Edits to an antibody Fv against a DUF3253 domain-containing protein

Target, a DUF3253 domain-containing protein from Alphaproteobacteria: MTDMETPEGKSPAKDDPVAVAILGALANVSSLSFKDIAVHIAEHRRRPKDGPELWKRYLNAVKQQAVFLARQGRVEIIRKGEVADPNDFKGIVRLRLAQKKPK

Starting Fv: VH: QVQLVQSGAEVKKPGASVKVSCKASGYTFEEFSIHWVRQAPGQGLEWMGRIVLFFDEPKYAPRLQDRVTMTRDTSTSTVYMELSSLRSEDTAVYYCARETFFPSYSKDGRTYWGQGTTVTVSS VL: DVVMTQSPLSLPVTLGQPASISCKSSQSVDPSSPFATLNWFQQRPGQSPRRLIYKISNRVSGVPDRFSGSGSGTDFTLKISRVEAEDVGVYYCMQIRGFTWTFGQGTRLEIK

In silico complex, binder last:
Amino acid sequence: MTDMETPEGKSPAKDDPVAVAILGALANVSSLSFKDIAVHIAEHRRRPKDGPELWKRYLNAVKQQAVFLARQGRVEIIRKGEVADPNDFKGIVRLRLAQKKPK
Amino acid sequence: QVQLVQSGAEVKKPGASVKVSCKASGYTFEEFSIHWVRQAPGQGLEWMGRIVLFFDEPKYAPRLQDRVTMTRDTSTSTVYMELSSLRSEDTAVYYCARETFFPSYSKDGRTYWGQGTTVTVSS
Amino acid sequence: DVVMTQSPLSLPVTLGQPASISCKSSQSVDPSSPFATLNWFQQRPGQSPRRLIYKISNRVSGVPDRFSGSGSGTDFTLKISRVEAEDVGVYYCMQIRGFTWTFGQGTRLEIK
Repeated sequence: MTDMETPEGKSPAKDDPVAVAILGALANVSSLSFKDIAVHIAEHRRRPKDGPELWKRYLNAVKQQAVFLARQGRVEIIRKGEVADPNDFKGIVRLRLAQKKPK
Repeated sequence: QVQLVQSGAEVKKPGASVKVSCKASGYTFEEFSIHWVRQAPGQGLEWMGRIVLFFDEPKYAPRLQDRVTMTRDTSTSTVYMELSSLRSEDTAVYYCARETFFPSYSKDGRTYWGQGTTVTVSS
Repeated sequence: DVVMTQSPLSLPVTLGQPASISCKSSQSVDPSSPFATLNWFQQRPGQSPRRLIYKISNRVSGVPDRFSGSGSGTDFTLKISRVEAEDVGVYYCMQIRGFTWTFGQGTRLEIK
């Protein structure tokens, strides 16, 4: 994962590549698990020698960026069918695009 | 509304190169992939490759990988396909098409195709 | 590399009669994979291709219900229950596997 450095505070920071991947993964689908998204990133990046569990290397980055996007109101973390607090959630969750864009 | 608008028709001589553009609008450019497909007169559809915009890492059909280059310009929401060392068999209509990253989970199956760019290679 | 084989390659049909097009894949389409699926495209004369069927059997919005897709594993079928004049064109199956597209050779449907 190669990130571009943010210009010295004069421009809005670009989204982290993992955040862009999350938003793209969620486009035109109802919801995805964090694993679905990590597998997506892994399959794009896979080399011939990578094992079947490559996706695990991306899971923490996906979770961190999902929380970041949820704090911005751009995605929603869903637990048991309801929007969860991005700062405090446990258990099995899914991720979806927010119904309305943040203002 | 999602639109893909391609550059105009080209006439080229054998040995030259052609670069076709595909300008995207109506959606967040980096969130979808762009594929290129060509069709020689009277022939079927041939996949040429795709570019995944958020990682900037194209993948090409093995038959073409030595001659095709796909690039992007995020500032203009435009993808380019360049084919070098042209031959008469490269005469075709060239299409760009948008695809979701999770086609198996797609909500509606819609894709969006450019209008096509005719490239004619003749001496 | 995936190979998609269509039959027949030419399909003359009497108006109002059913039509059936077969597509066979050299590699199985795993229904549990988020990255593999099977589609059918229609290309009318002089037009860009359009998707008719996605995920093996789902019709894209606006596609008439006389079109249906079915199949599993390596064998897939597109059926048109009653062919109409507007159905003239070439039909392609297409497998998505990972980020790669593979088209069949196409089946040219014509009215007798």

The site comprised two helical stretches of the target, Pro17 to Ala25 and Asp36 to Arg45, and the intervening loop around Asn28. CDR-H1 met the first helix, CDR-H2 spanned both, CDR-H3 reached both helices and the loop, and VL met the second helix. All structures and outcomes below were computed, not measured, and real binding may differ.

Binder residues are marked VH or VL, and unmarked residues belong to the target. Numbering is sequential along each chain. Each design was made from the best one so far, termed the template.

1. With VH E31D + F101M, affinity was predicted to decrease. VH Glu31 had rested against Leu23 and Gly24, and VH Phe101 against Gly24 and His40. The variant could not be placed reliably, so its contacts offered no explanation.

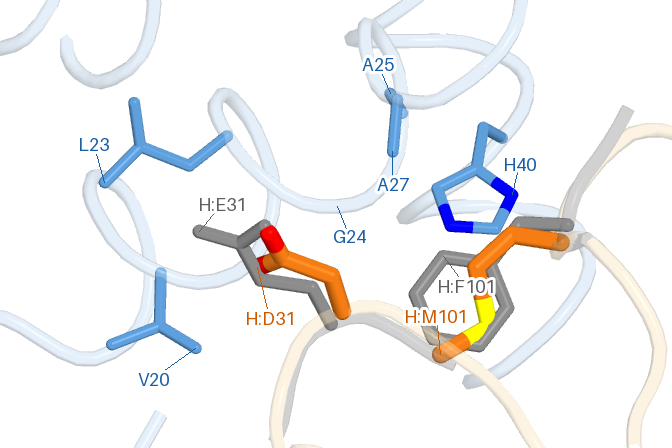
VH E31D + F101M overlaid on the template's pose, with old side chains in gray, new ones in orange and target residues, including Leu23, Gly24 and His40, in blue. Here and below, any dashes link polar atoms that lie close in one sampled model; the text follows the consensus of the predictions, so the two can differ.

2. Carrying VH F54Y + K107L, the modelled complex appeared more stable, and this design became the template. VH Tyr54 kept the packing against Val20 and Ala21 and added a hydrogen bond to His40. VH Leu107, like the lysine, paired its backbone with that of Asn28 and contacted Val29. Either the new hydroxyl or the more hydrophobic side chain may have helped, although CDR-H1 lost contact with Leu23 and Ala27.

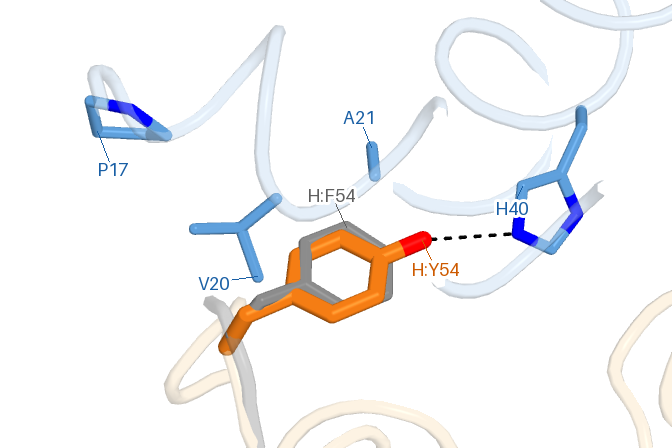
VH F54Y with Val20, Ala21 and His40.

3. VH Y54F + F101P was expected to leave the complex about as stable, and the template was kept. VH Phe54 gave up the hydrogen bond to His40, while VH Pro101 formed one through its backbone and still met Gly24, Ala25 and His40. One bond may have compensated for the other.

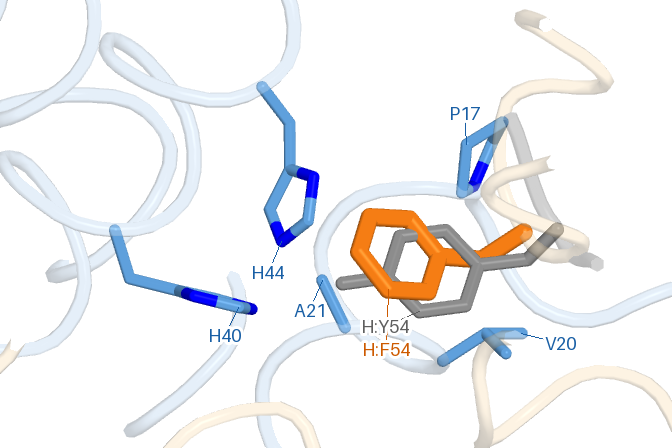
VH Y54F with Val20, Ala21 and His40.

4. With VH F101A + L107R, the Fv ranked below the template in predicted binding. VH Ala101 reached His40 but no longer Gly24 or Ala25, suggesting that a methyl group was too small to bridge the helices. VH Arg107 preserved the loop contacts, though its share in the result was unresolved.

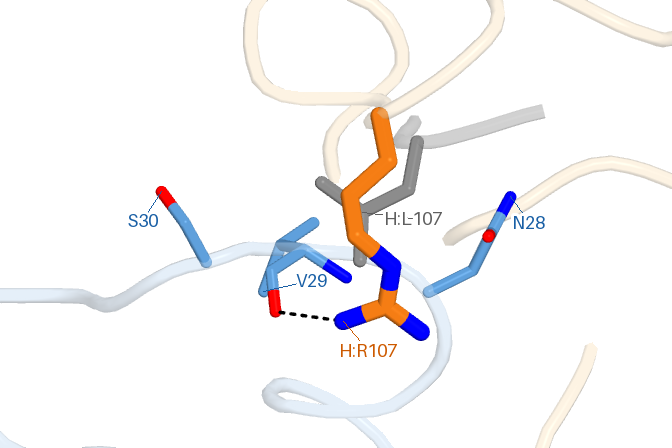
VH L107R with Asn28, Val29 and Ser30.

5. VH D108I was a probable large impairment to modelled binding. VH Asp108 had hydrogen-bonded to Asn28 in the starting Fv but only grazed it in the template, and the variant had no dependable pose. So slight a contact did not explain the loss; the aspartate may also have supported the shape of CDR-H3.

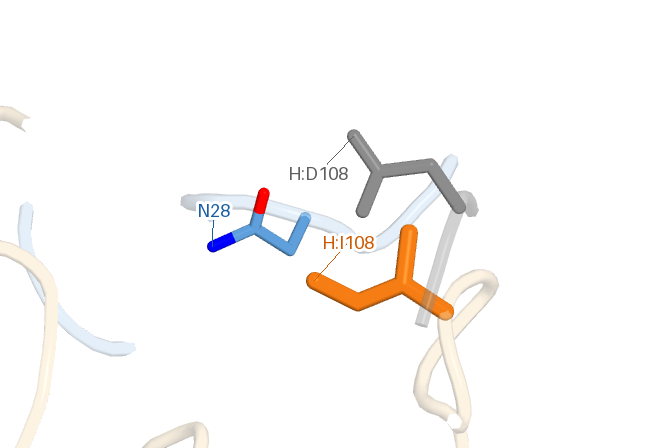
VH D108I with Asn28.

6. Following VH L107W, affinity was predicted to fall sharply. VH Leu107 had lain against Asn28 and Val29, and the variant's binding position was uncertain. The bulky indole may have been incompatible with close backbone pairing at Asn28.

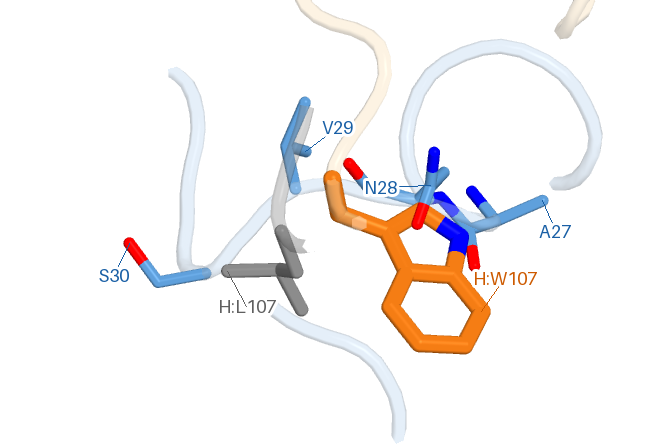
VH L107W overlaid on the template's pose, with Ala27 to Ser30.

7. Carrying VH E31Y, the computed complex appeared more stable, and the edit was carried forward. VH Glu31 had touched only Gly24, whereas VH Tyr31 covered Val20, Leu23 and Gly24. A broad ring probably suited this nonpolar helix face, left open at the glycine, better than a carboxylate did.

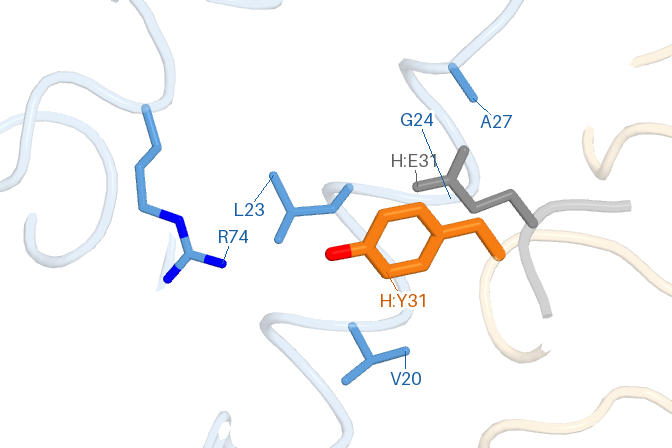
VH E31Y with Val20, Leu23 and Gly24.

8. VH Y31V was expected to weaken the complex greatly. VH Val31 retained Leu23 and Gly24 but fell short of Val20, and new contacts from VH Phe55 to Ala21 and Ile41 did not compensate. Hydrophobicity without reach seemed insufficient here.

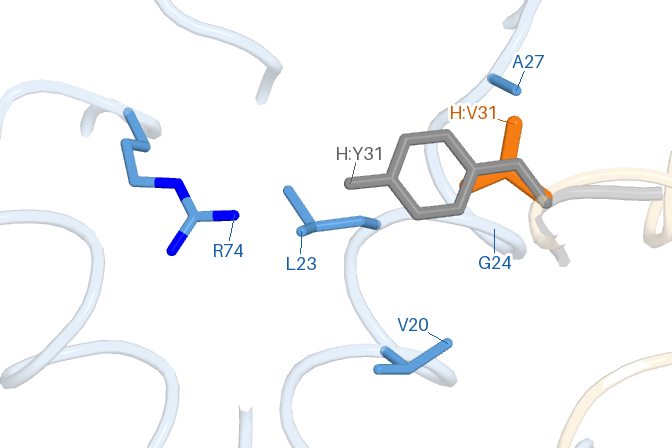
VH Y31V with Val20, Leu23 and Gly24.

9. With VH T100P + L107R, the Fv ranked far below the template as a predicted binder. VH Pro100 still contacted Asn28, but VH Arg107 lost the backbone bond to it and the packing against Val29 and Ser30. The hydrogen bond from VH Asp108 to Asn28 also disappeared. Either the rigid proline or the long, charged arginine could have loosened the hold on the loop.

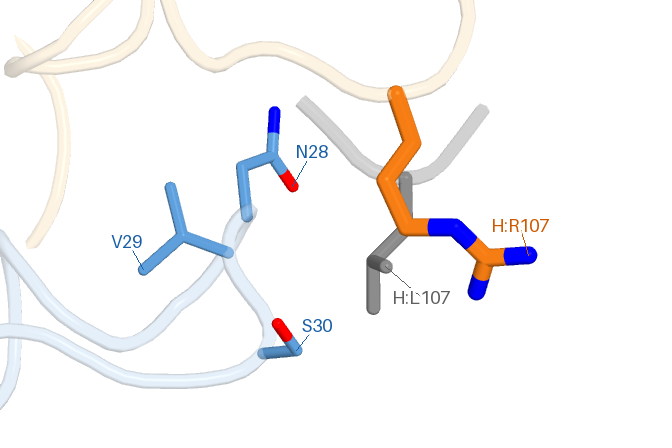
VH L107R with Asn28, Val29 and Ser30.

10. VL G98K was probably neutral for computed binding and was not adopted. VL Gly98 had made no consistent target contact, and VL Lys98 only brushed Glu43, apparently too lightly for the opposite charges to matter.

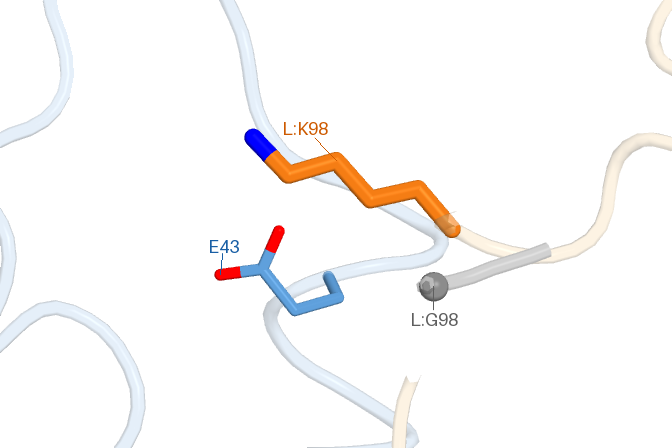
VL G98K with Glu43.

11. With VH Y31L + V52T, affinity was predicted to drop steeply. VH Leu31 lost Val20, as valine had, and the more polar VH Thr52 kept little of the former packing against His44. Both losses plausibly contributed.

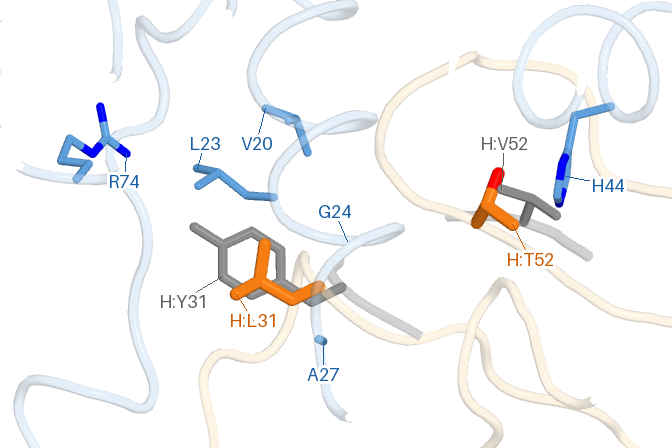
VH Y31L + V52T with Val20, Leu23, Gly24 and His44.

12. Carrying VH Y31V + L107K, the modelled complex appeared much less stable than the template. VH Val31 again missed Val20, while VH Lys107 kept the leucine's contacts from Asn28 to Ser30. Design 8 suggested that the valine alone could account for the decline.

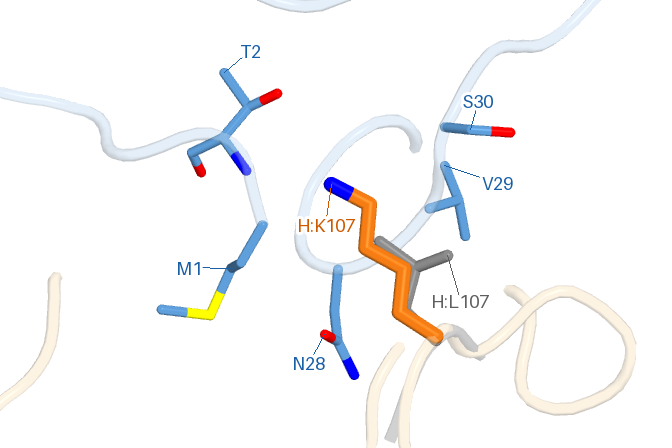
VH L107K with Asn28, Val29 and Ser30.

13. VH Y31F + F102W was expected to weaken the complex severely. VH Phe31 kept the tyrosine's partners, and VH Trp102 still met Ala25, Leu32, Asp36 and His40, so these contacts did not explain the result. Elsewhere, VH Arg50 and VH Phe55 lost His44, and VH Thr100 lost Asn28. The larger ring may have shifted the Fv, but the missing hydroxyl could also have mattered.

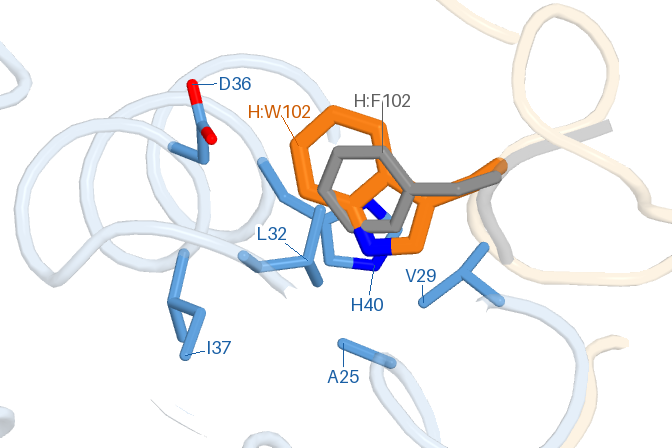
VH F102W with Ala25, Leu32, Asp36 and His40.

14. With VH R50S + VL G98K, the Fv ranked above the template in predicted binding and replaced it. VH Ser50 gave up the arginine's hydrogen bond to His44, while VL Lys98 now packed against the oppositely charged Glu43. Since the lysine alone had been neutral, the gain appeared to need the serine, by itself or in combination. Removing a bulky cation may have let the lysine settle.

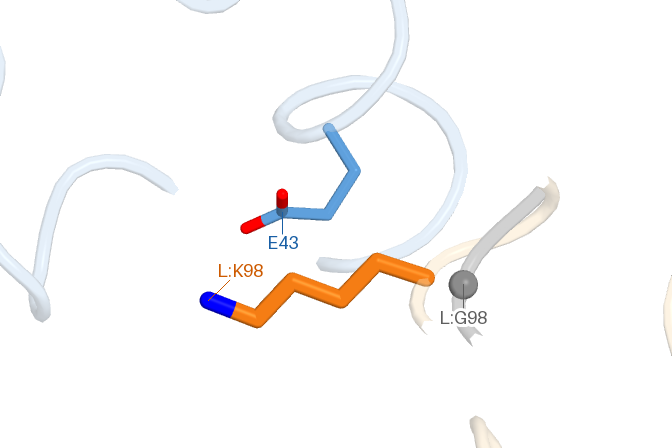
VL G98K with Glu43.

15. VH F101I + L107K was a probable impairment to computed binding. VH Ile101 retained Gly24, Ala25 and His40, and VH Lys107 retained Asn28 and Val29, leaving no local explanation. Farther away, VH Phe55 exchanged Pro17 and Arg45 for His44.

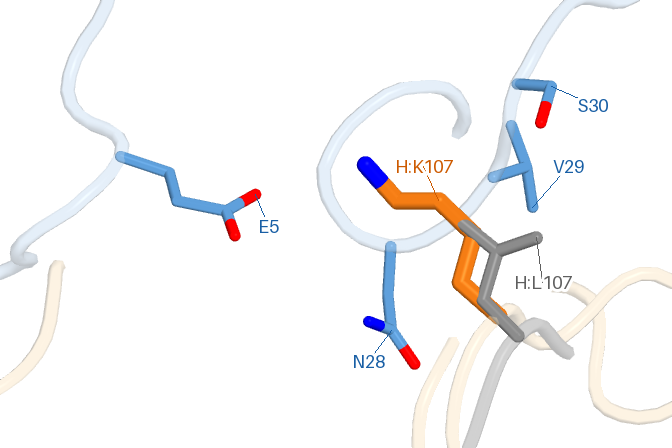
VH L107K with Asn28, Val29 and Ser30.

16. Following VH F101L + VL F99H, affinity was predicted to decrease greatly. VH Leu101 held His40 but lost Gly24 and Ala25. VL Phe99 had packed against Glu43 and His44, whereas the smaller, polar VL His99 only skimmed His40 and His44. VH Tyr31 also lost Val20, and VH Tyr54 its bond to His40, suggesting a poorer fit on both helices.

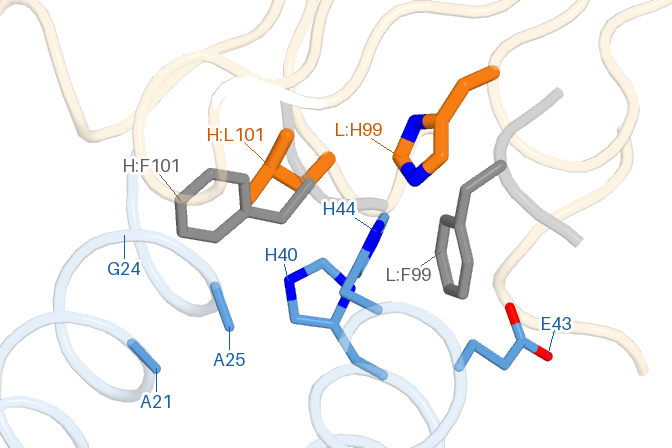
VH F101L + VL F99H with Gly24, Ala25, His40, Glu43 and His44.

17. Carrying VH F55Y, the modelled complex appeared more stable, and this design became the template. VH Tyr55 contacted Pro17, Ile41 and Arg45, just as the phenylalanine had, so no new partner explained the gain. A hydroxyl may have suited the partly polar surroundings of Arg45.

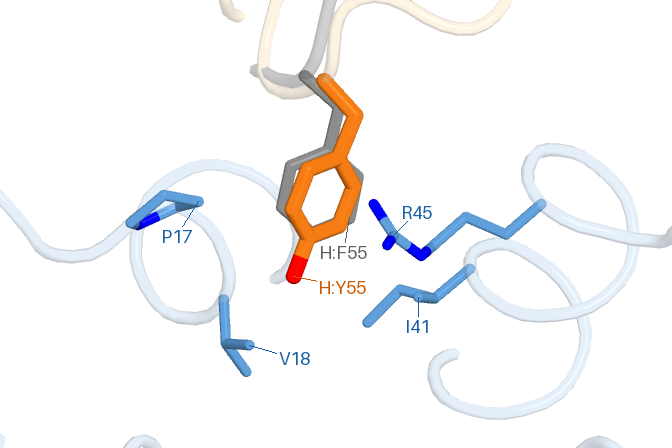
VH F55Y with Pro17, Ile41 and Arg45.

18. VH E57R + F102W was expected to weaken the complex greatly. VH Glu57 had formed a salt bridge with Arg45, whereas VH Arg57 brought a like charge into marginal contact with Arg45 and Arg47. VH Trp102 lost Ala25, and VH Tyr54 and VH Tyr55 lost some packing. Charge repulsion and crowding were both plausible causes.

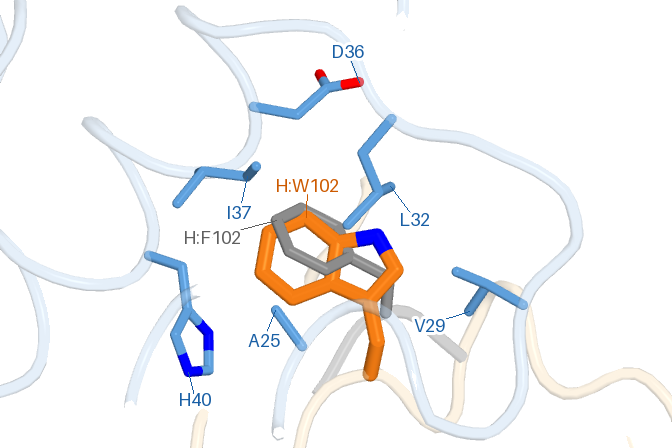
VH F102W with Ala25, Leu32, Asp36 and His40.

Design 17 was the best overall and ranked far above the starting Fv in predicted binding. It carried VH E31Y + R50S + F54Y + F55Y + K107L and VL G98K, and its interface was modelled with confidence.

Final Fv: VH: QVQLVQSGAEVKKPGASVKVSCKASGYTFEYFSIHWVRQAPGQGLEWMGSIVLYYDEPKYAPRLQDRVTMTRDTSTSTVYMELSSLRSEDTAVYYCARETFFPSYSLDGRTYWGQGTTVTVSS VL: DVVMTQSPLSLPVTLGQPASISCKSSQSVDPSSPFATLNWFQQRPGQSPRRLIYKISNRVSGVPDRFSGSGSGTDFTLKISRVEAEDVGVYYCMQIRKFTWTFGQGTRLEIK

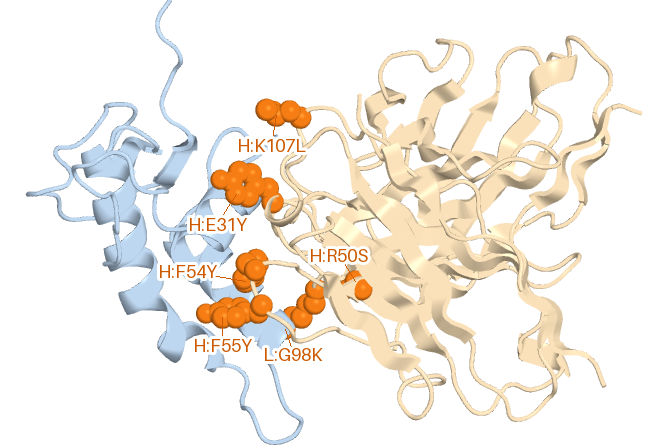
The final complex, with the target in pale blue, the Fv in pale orange and side chains that differ from the start as orange spheres.

On the helices, the predictions favored aromatic coverage: VH Tyr31 across Val20, Leu23 and Gly24, VH Tyr54 spanning both helices with a hydrogen bond to His40, and VH Tyr55 against Pro17, Ile41 and Arg45. They favored keeping VH Phe101 and VH Phe102 around Ala25 and His40, although VH Pro101 was tolerated in one paired edit. From Glu43 to Arg45, the preferred arrangement combined nonpolar VH Val52 and VL Phe99, acidic VH Glu57, and small VH Ser50 together with basic VL Lys98. At the target loop, it combined backbone pairing from medium-sized VH Leu107 with hydrogen bonds to Asn28 from polar VH Ser106 and VH Asp108.

Single edits argued against a short branched residue at VH 31, tryptophan at VH 107 and isoleucine at VH 108. Paired edits argued less directly against tryptophan at VH 102, arginine at VH 57 or VH 107, proline at VH 100, open-chain nonpolar residues at VH 101, and more polar residues at VH 52 or VL 99.